# Tuning a nanobody against a Bacteroidota cupin

A glutamate sits in a loop of the target, a quercetin dioxygenase-like cupin family protein from Bacteroidota, and the starting nanobody's CDR2 loop surrounds it with hydrogen bonds. All structures and binding effects described here are computed, and none is measured.

Target: MRKRFSLFLSSILGIGVKAQYSDNLKTEELFASDINGIGQKIKYPNFTDAKVTIRKITFPPGCSTGWHKHNIPVFSYIFEGVLTIEFEDLETVQYSTGETFAESVNVYHRGINQSEEDVVVLVIYLGGDGQPLSLGK

Starting nanobody: EVQLVESGGGLVQPGGSLRLSCAASGYTFSTYVHGWYRQAPGKGREFVAAILSGGTTYYADSVKGRFTISRDNSKNTVYLQMNSLRAEDTAVYYCAAWTLGRPDIRYWGQGTQVTVSS

This is the structural model for those sequences.
Amino acid sequence: MRKRFSLFLSSILGIGVKAQYSDNLKTEELFASDINGIGQKIKYPNFTDAKVTIRKITFPPGCSTGWHKHNIPVFSYIFEGVLTIEFEDLETVQYSTGETFAESVNVYHRGINQSEEDVVVLVIYLGGDGQPLSLGK
Amino acid sequence: EVQLVESGGGLVQPGGSLRLSCAASGYTFSTYVHGWYRQAPGKGREFVAAILSGGTTYYADSVKGRFTISRDNSKNTVYLQMNSLRAEDTAVYYCAAWTLGRPDIRYWGQGTQVTVSS
């Protein structure tokens, strides 16, 4: 069974008000790791002036981001479609709708939509201290 | 059952060399990323090197130029050649395996001790 939203209910009960909603929550762990996809350790930045940026990026069929890298942690969630991440040596990984991943740091890559449908991605950048979100080639 | 078994650790003098091996079973070896990590006493486990399924390699800055990761798909074995060893390379070395981009589902070996001392 692959229900992400199956409800499980505790009977009511006299355990009181604290229990009235805790059994109604469904939690799915989408990603938990201390390393990113190529094996680098994830390091939380120690910025004095932190700035989080969140983008929703739509890739029409055949579109790509160009080659870039991040010097900050970046996490992504696929809302729709299948995103291909390509590294310079042409190794690739595909992420499907509902997947979350940690991007590589200081390694050039690009995102590509190789399908015939739109790809929609939420991208979370843990930035700060004037660091750019990405660096081109 | 997935197994990763490291071997080749030991005592070596500074400037010496060792070759670690990690024999793997229980999964399709050629489609996995393999990595080496190390843990010195009192420290957290740190990245050393990784080799992607297509052969691309990445190294920690502290070992770049001295260590070489490689693999032999016919033997289901990943290697770490360690040259120009230093005292700070002393650690338990672990191999790990995961599919590219999905490190949250990964396997670990039991580790092998490398000691660099005069």

Numbering runs sequentially along each chain, without an antibody scheme. The glutamate is target E91. Nearby, the binder's CDR3 lies along the target loop from F31 to G39 and reaches strand residues F87, V93, Y95 and E99. Each step mutates the parent sequence, the best design so far, and is compared with it.

## Step 1: T56S/D104W

T56S/D104W is predicted to be very damaging. In the parent, binder T56 hydrogen-bonds to target D89 and E91, while binder D104 rests against target F31. The mutant has no reliable modelled placement, so its contacts cannot explain the loss. The parent stays.

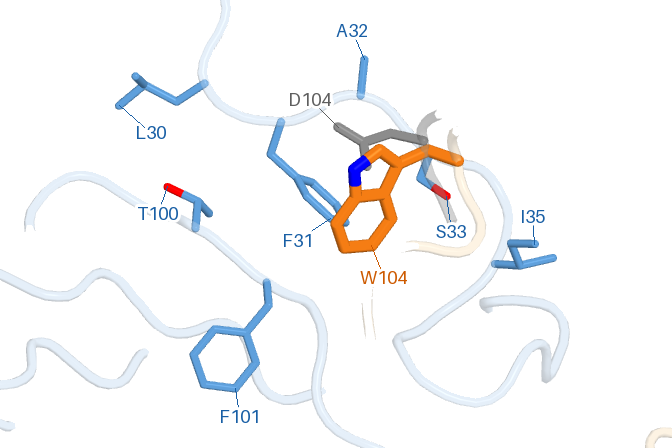
D104W near target F31, A32 and S33, with the old side chain gray, the new one orange and target residues blue. Only one of the repeated predictions is pictured each time, with dashes for its possible hydrogen bonds; the text goes by what most predictions agree on, which may be fewer bonds.

## Step 2: L52A/G55R

With L52A/G55R, predicted affinity falls sharply. Binder L52 lies against target E91, and the binder's G55 backbone hydrogen-bonds to it. Alanine may remove useful packing, and arginine may strain the turn, but there is no convincing complex to check. Neither is kept.

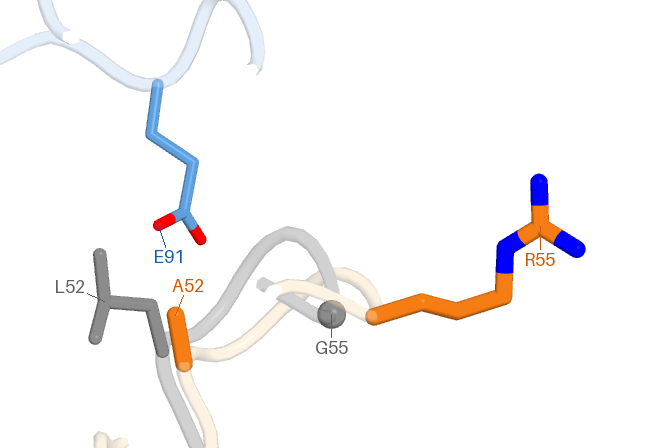
L52A/G55R beside target E91.

## Step 3: G54R/G55A/D104W

G54R/G55A/D104W is predicted to bind far more weakly. It replaces both CDR2 glycines whose backbones bond to target E91, along with the aspartate touching target F31. The turn may need some glycine flexibility, although the mutant's position is uncertain and no mutation can be singled out. The parent stands.

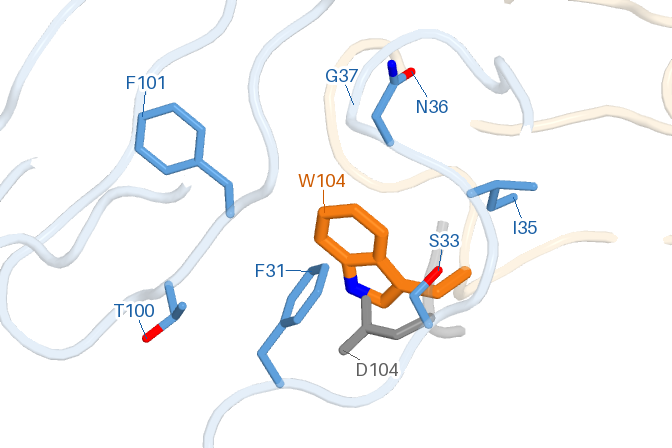
D104W with target F31, S33 and I35.

## Step 4: S53Y/L100P

Predicted affinity is much lower for S53Y/L100P, and the pair is dropped. Binder S53 only grazes target E91, whereas binder L100 sits against target F87 and V93. Proline could distort CDR3 and tyrosine could crowd CDR2, but no dependable structure distinguishes these possibilities.

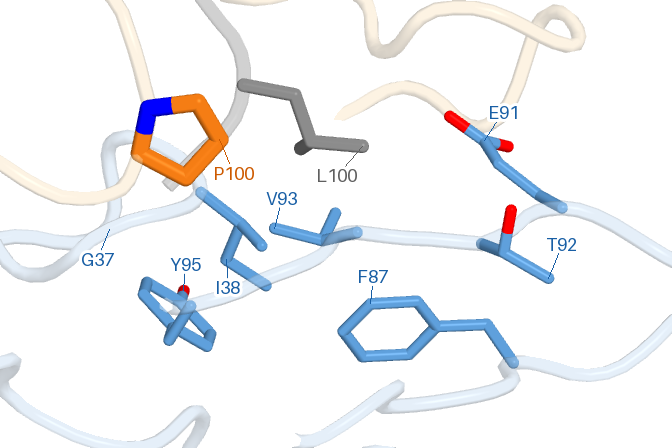
L100P near target F87, V93 and Y95.

## Step 5: G54R/L100Q/G101K

G54R/L100Q/G101K is predicted to be advantageous and becomes the parent sequence. Binder R54 keeps the backbone bond to target E91, leans on that residue and hydrogen-bonds to the target's L90 backbone. Binder Q100 still touches target V93 but exchanges F87 for G37.

Binder K101 gives up glycine's backbone bonds to target G37 and Y95, instead lying against Y95 and forming a salt bridge with target E99. Binder R102 loses its contacts there, so lysine effectively takes over its role. A long carbon chain with a positive tip suits an aromatic ring beside an acid, though the gain belongs to the mutations as a group.

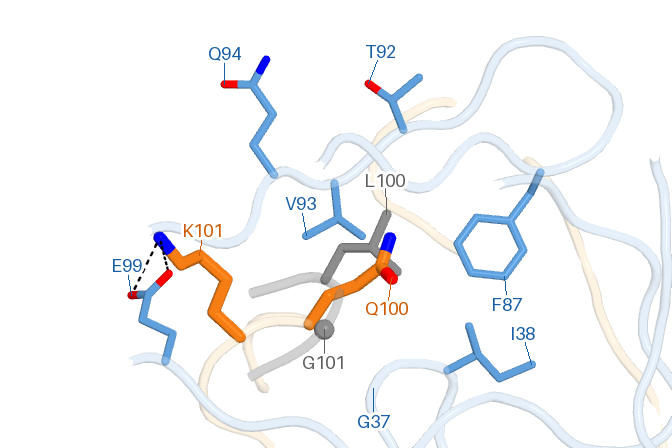
L100Q/G101K among target G37, V93 and E99.

## Step 6: L52I/K101E/P103N

L52I/K101E/P103N is predicted to be severely damaging and is discarded. No trustworthy complex emerges, but the parent suggests a reason: glutamate at binder position 101 would face target E99, turning attraction into repulsion. The fit of binder P103 against target I35, N36 and G37 may also suffer, as may that of binder L52 against target I38 and E91.

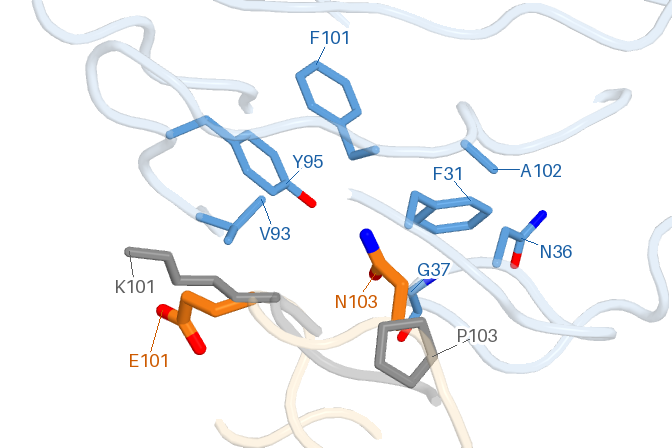
P103N/K101E laid onto the parent's pose, near target N36, G37 and Y95.

## Step 7: P103I/D104I

Predicted affinity falls steeply with P103I/D104I, so the parent remains. Binder P103 normally follows target I35 to G37, and binder D104 touches target S33. The mutant cannot be placed with confidence. Losing proline's rigidity may loosen CDR3 in a way that extra hydrophobic surface cannot offset.

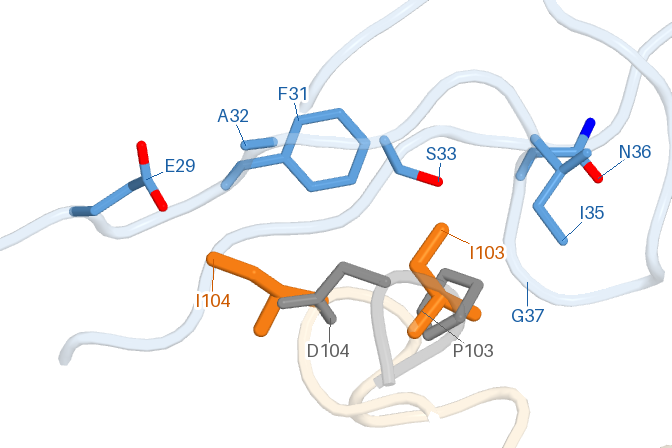
P103I/D104I along target F31, S33, I35 and N36.

## Step 8: T56W/R106K

T56W/R106K is predicted to be tolerated, with about the same affinity. Binder T56 makes only glancing contact in this parent, while W56 spreads over target I38, E88, E91 and V107. However, binder Y58 trades target I38 for Q40, perhaps offsetting any gain. Binder K106 preserves arginine's salt bridge to target D34 and its contact with I35. The pair is not carried forward.

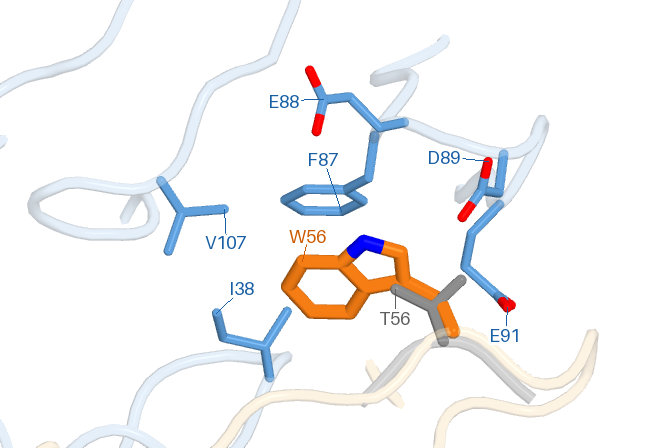
T56W among target I38, E88, E91 and V107.

## Step 9: L52I/D104N

L52I/D104N is predicted to bind much more weakly and is set aside. Binder I52 still meets target I38 and E91, and binder N104 still meets target S33. Binder S53 loses its backbone bond to target E91, while binder T56 gains a hydrogen bond to target D89. These modest shifts do not explain so large a loss.

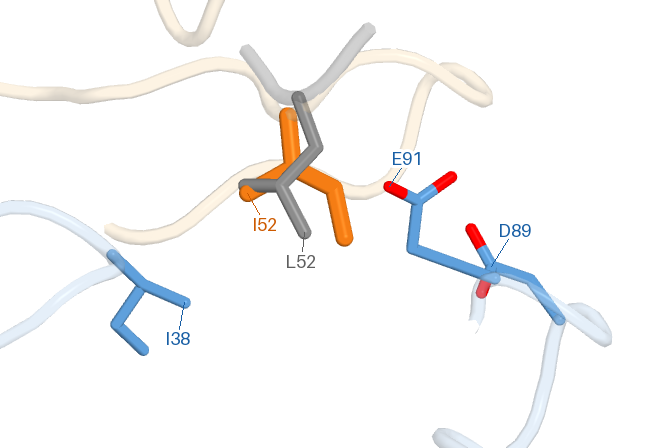
L52I beside target I38, D89 and E91.

## Step 10: Q100L/P103I

For Q100L/P103I, predicted affinity is far lower, and the parent holds. The restored binder L100 regains target F87, and binder I103 reaches target F31 and S33 while leaving I35. Binder D104 loses target S33. The contacts offer no clear cause, but both variants carrying P103I fare badly, consistent with proline shaping the loop.

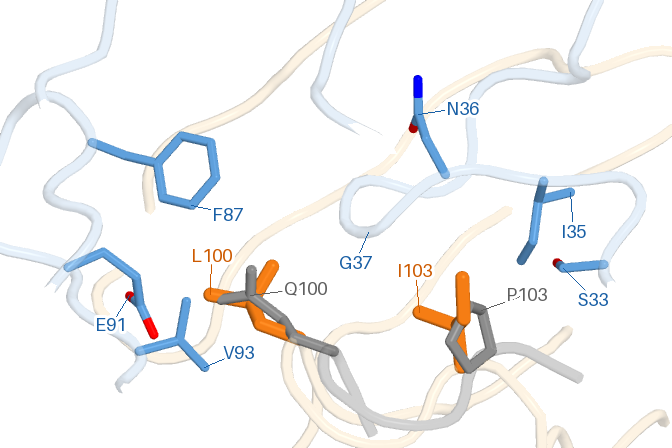
Q100L/P103I with target S33, I35, F87 and V93.

## Step 11: T56E/Y58H

T56E/Y58H is predicted to be damaging. Binder H58 retains tyrosine's contacts with target I38 and V107. Binder E56 engages target F87 and D89 more closely than threonine does, but brings its negative charge near that of D89. Repulsion is a plausible cost, and neither mutation is retained.

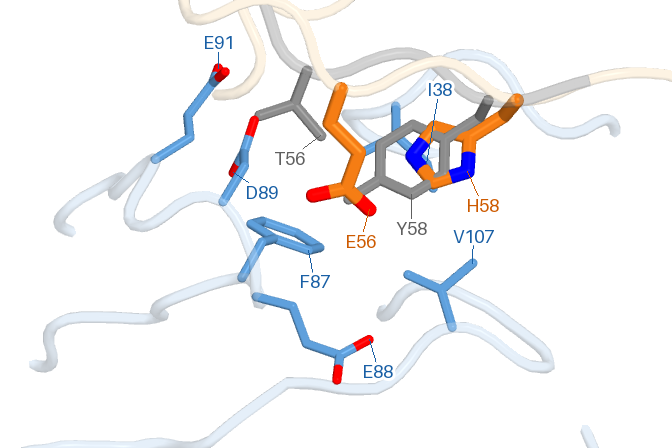
T56E/Y58H near target I38, D89 and V107.

## Step 12: T56S/D104W

Predicted affinity rises with T56S/D104W, which joins the parent sequence. Binder S56, like threonine, only brushes target D89 and E91. Where aspartate touches just target S33, binder W104 covers F31, A32 and S33, so its broad ring may supply the gain.

The same pair is predicted to be very damaging in step 1. The parents differ only by G54R/L100Q/G101K, so the pair's predicted effect depends on that background.

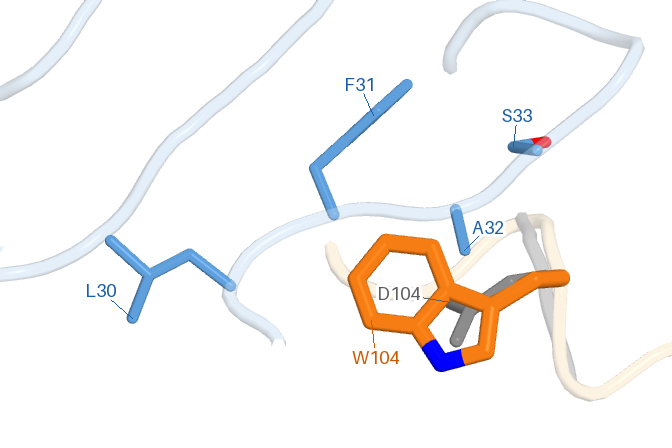
D104W against target L30, F31, A32 and S33.

## Step 13: S53Y/S56E

S53Y/S56E is predicted to be highly damaging and is not adopted. In this parent, binder S53 bonds to target E91 through both backbone and side chain. Tyrosine probably cannot reproduce that geometry, and binder E56 adds negative charge near target D89 and E91. Both explanations remain tentative without a reliable mutant complex.

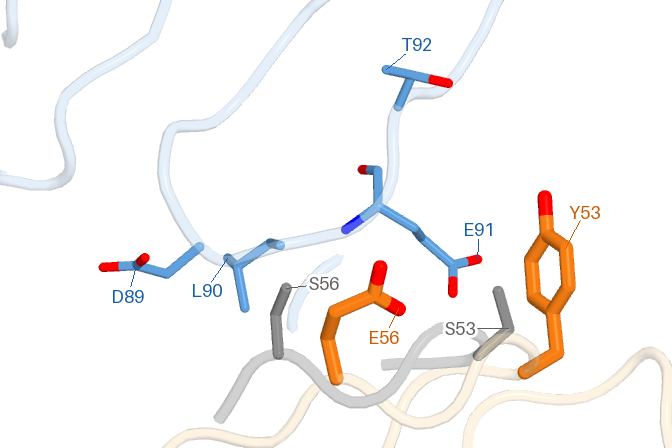
S56E/S53Y beside target D89, L90 and E91.

## Step 14: R54N/R106A

R54N/R106A is predicted to bind more weakly, leaving the parent in place. Binder N54 still engages target E91 and bonds to the D89 backbone, though binder S53 loses its backbone bond to E91. Binder A106 forfeits the salt bridge with target D34 and the packing against I35. That loss seems the likelier cause, but it is not tested alone.

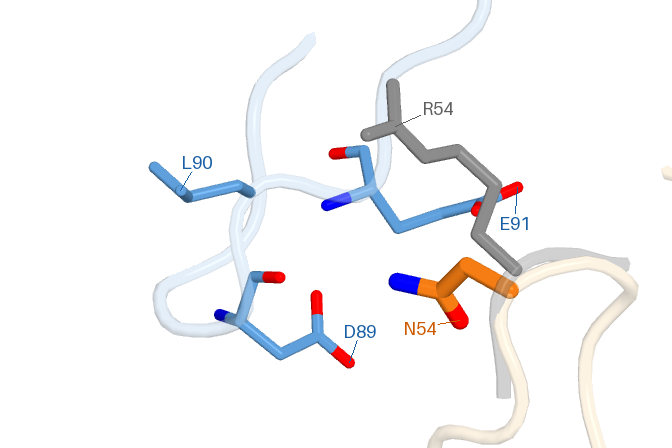
R54N with target D89, L90 and E91.

## Step 15: V33A/Y58L

V33A/Y58L is predicted to bind more tightly and is carried forward. In CDR1, binder V33 scarcely reaches target G37, and A33 makes no steady contact. Binder L58 keeps target I38 and swaps V107 for L90. Binder L52 and S56 also settle against target L90, and binder G55 gains a backbone bond to target E91. The smaller side chains may let CDR2 fit this loop more closely.

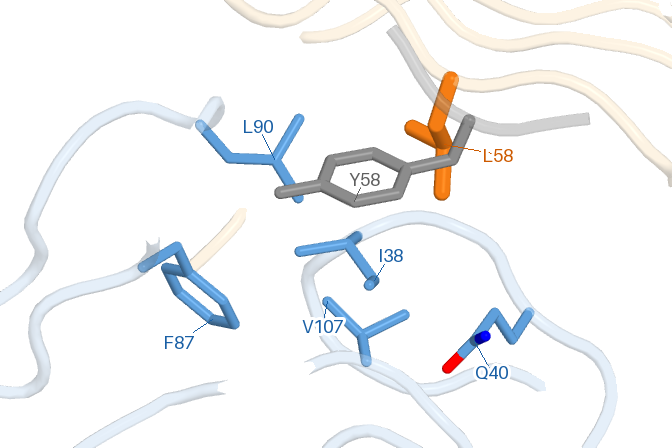
Y58L among target I38, L90 and V107.

## Step 16: R54G/W98H

With R54G/W98H, predicted affinity falls a long way, and the parent is retained. Binder G54 keeps the backbone bond to target E91 but loses arginine's packing. Binder H98 preserves contact with target I35 and the bond to the G37 backbone, yet no longer covers I38 or G39. Binder L58 also loses target L90. Keeping these hydrogen bonds apparently cannot compensate for the lost packing.

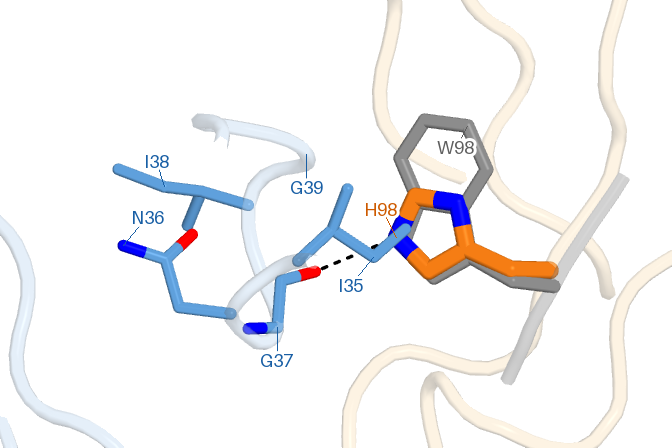
W98H along target I35, G37, I38 and G39.

## The design with V33A/G54R/T56S/Y58L/L100Q/G101K/D104W

The best design combines steps 5, 12 and 15. Its interface is confidently modelled, and its predicted affinity is far higher than the starting nanobody's.

Final nanobody: EVQLVESGGGLVQPGGSLRLSCAASGYTFSTYAHGWYRQAPGKGREFVAAILSRGSTLYADSVKGRFTISRDNSKNTVYLQMNSLRAEDTAVYYCAAWTQKRPWIRYWGQGTQVTVSS

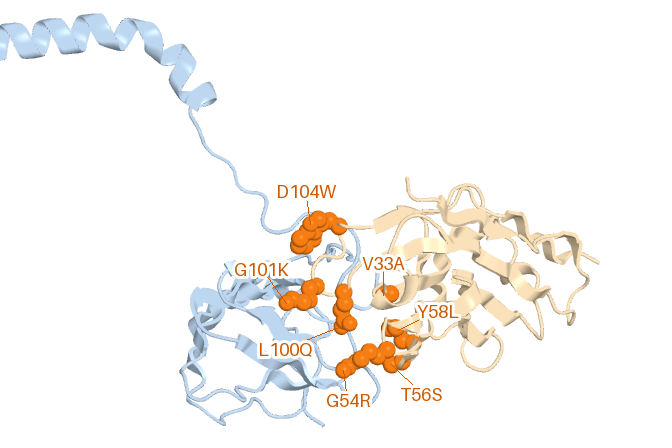
The whole final complex, with the target pale blue, the binder pale orange and side chains that differ from the start as orange spheres.

## What this target wants from a binder

Along the target loop from F31 to K41, the predictions favor broad packing from binder W98, P103 and, in a suitable background, W104, supported by framework Y37 and F47. They also favor long, positive side chains at binder positions 101 and 106, facing target E99 and D34 respectively, with binder Q100 resting on target G37 and V93.

Around target E91, the favored CDR2 offers backbone hydrogen bonds, small residues at 53, 55 and 56, and arginine at 54. Leucines at binder positions 52 and 58 cover target I38 and L90. Tryptophan at binder position 56 appears tolerated, without evident benefit.

The predictions discourage acidic residues at binder positions 56 and 101, tyrosine at 53, proline at 100, shrinking W98, removing the charge at 106, and replacing L52, G55 or P103. These preferences all come from combined mutations, so each needs checking in the sequence that will carry it.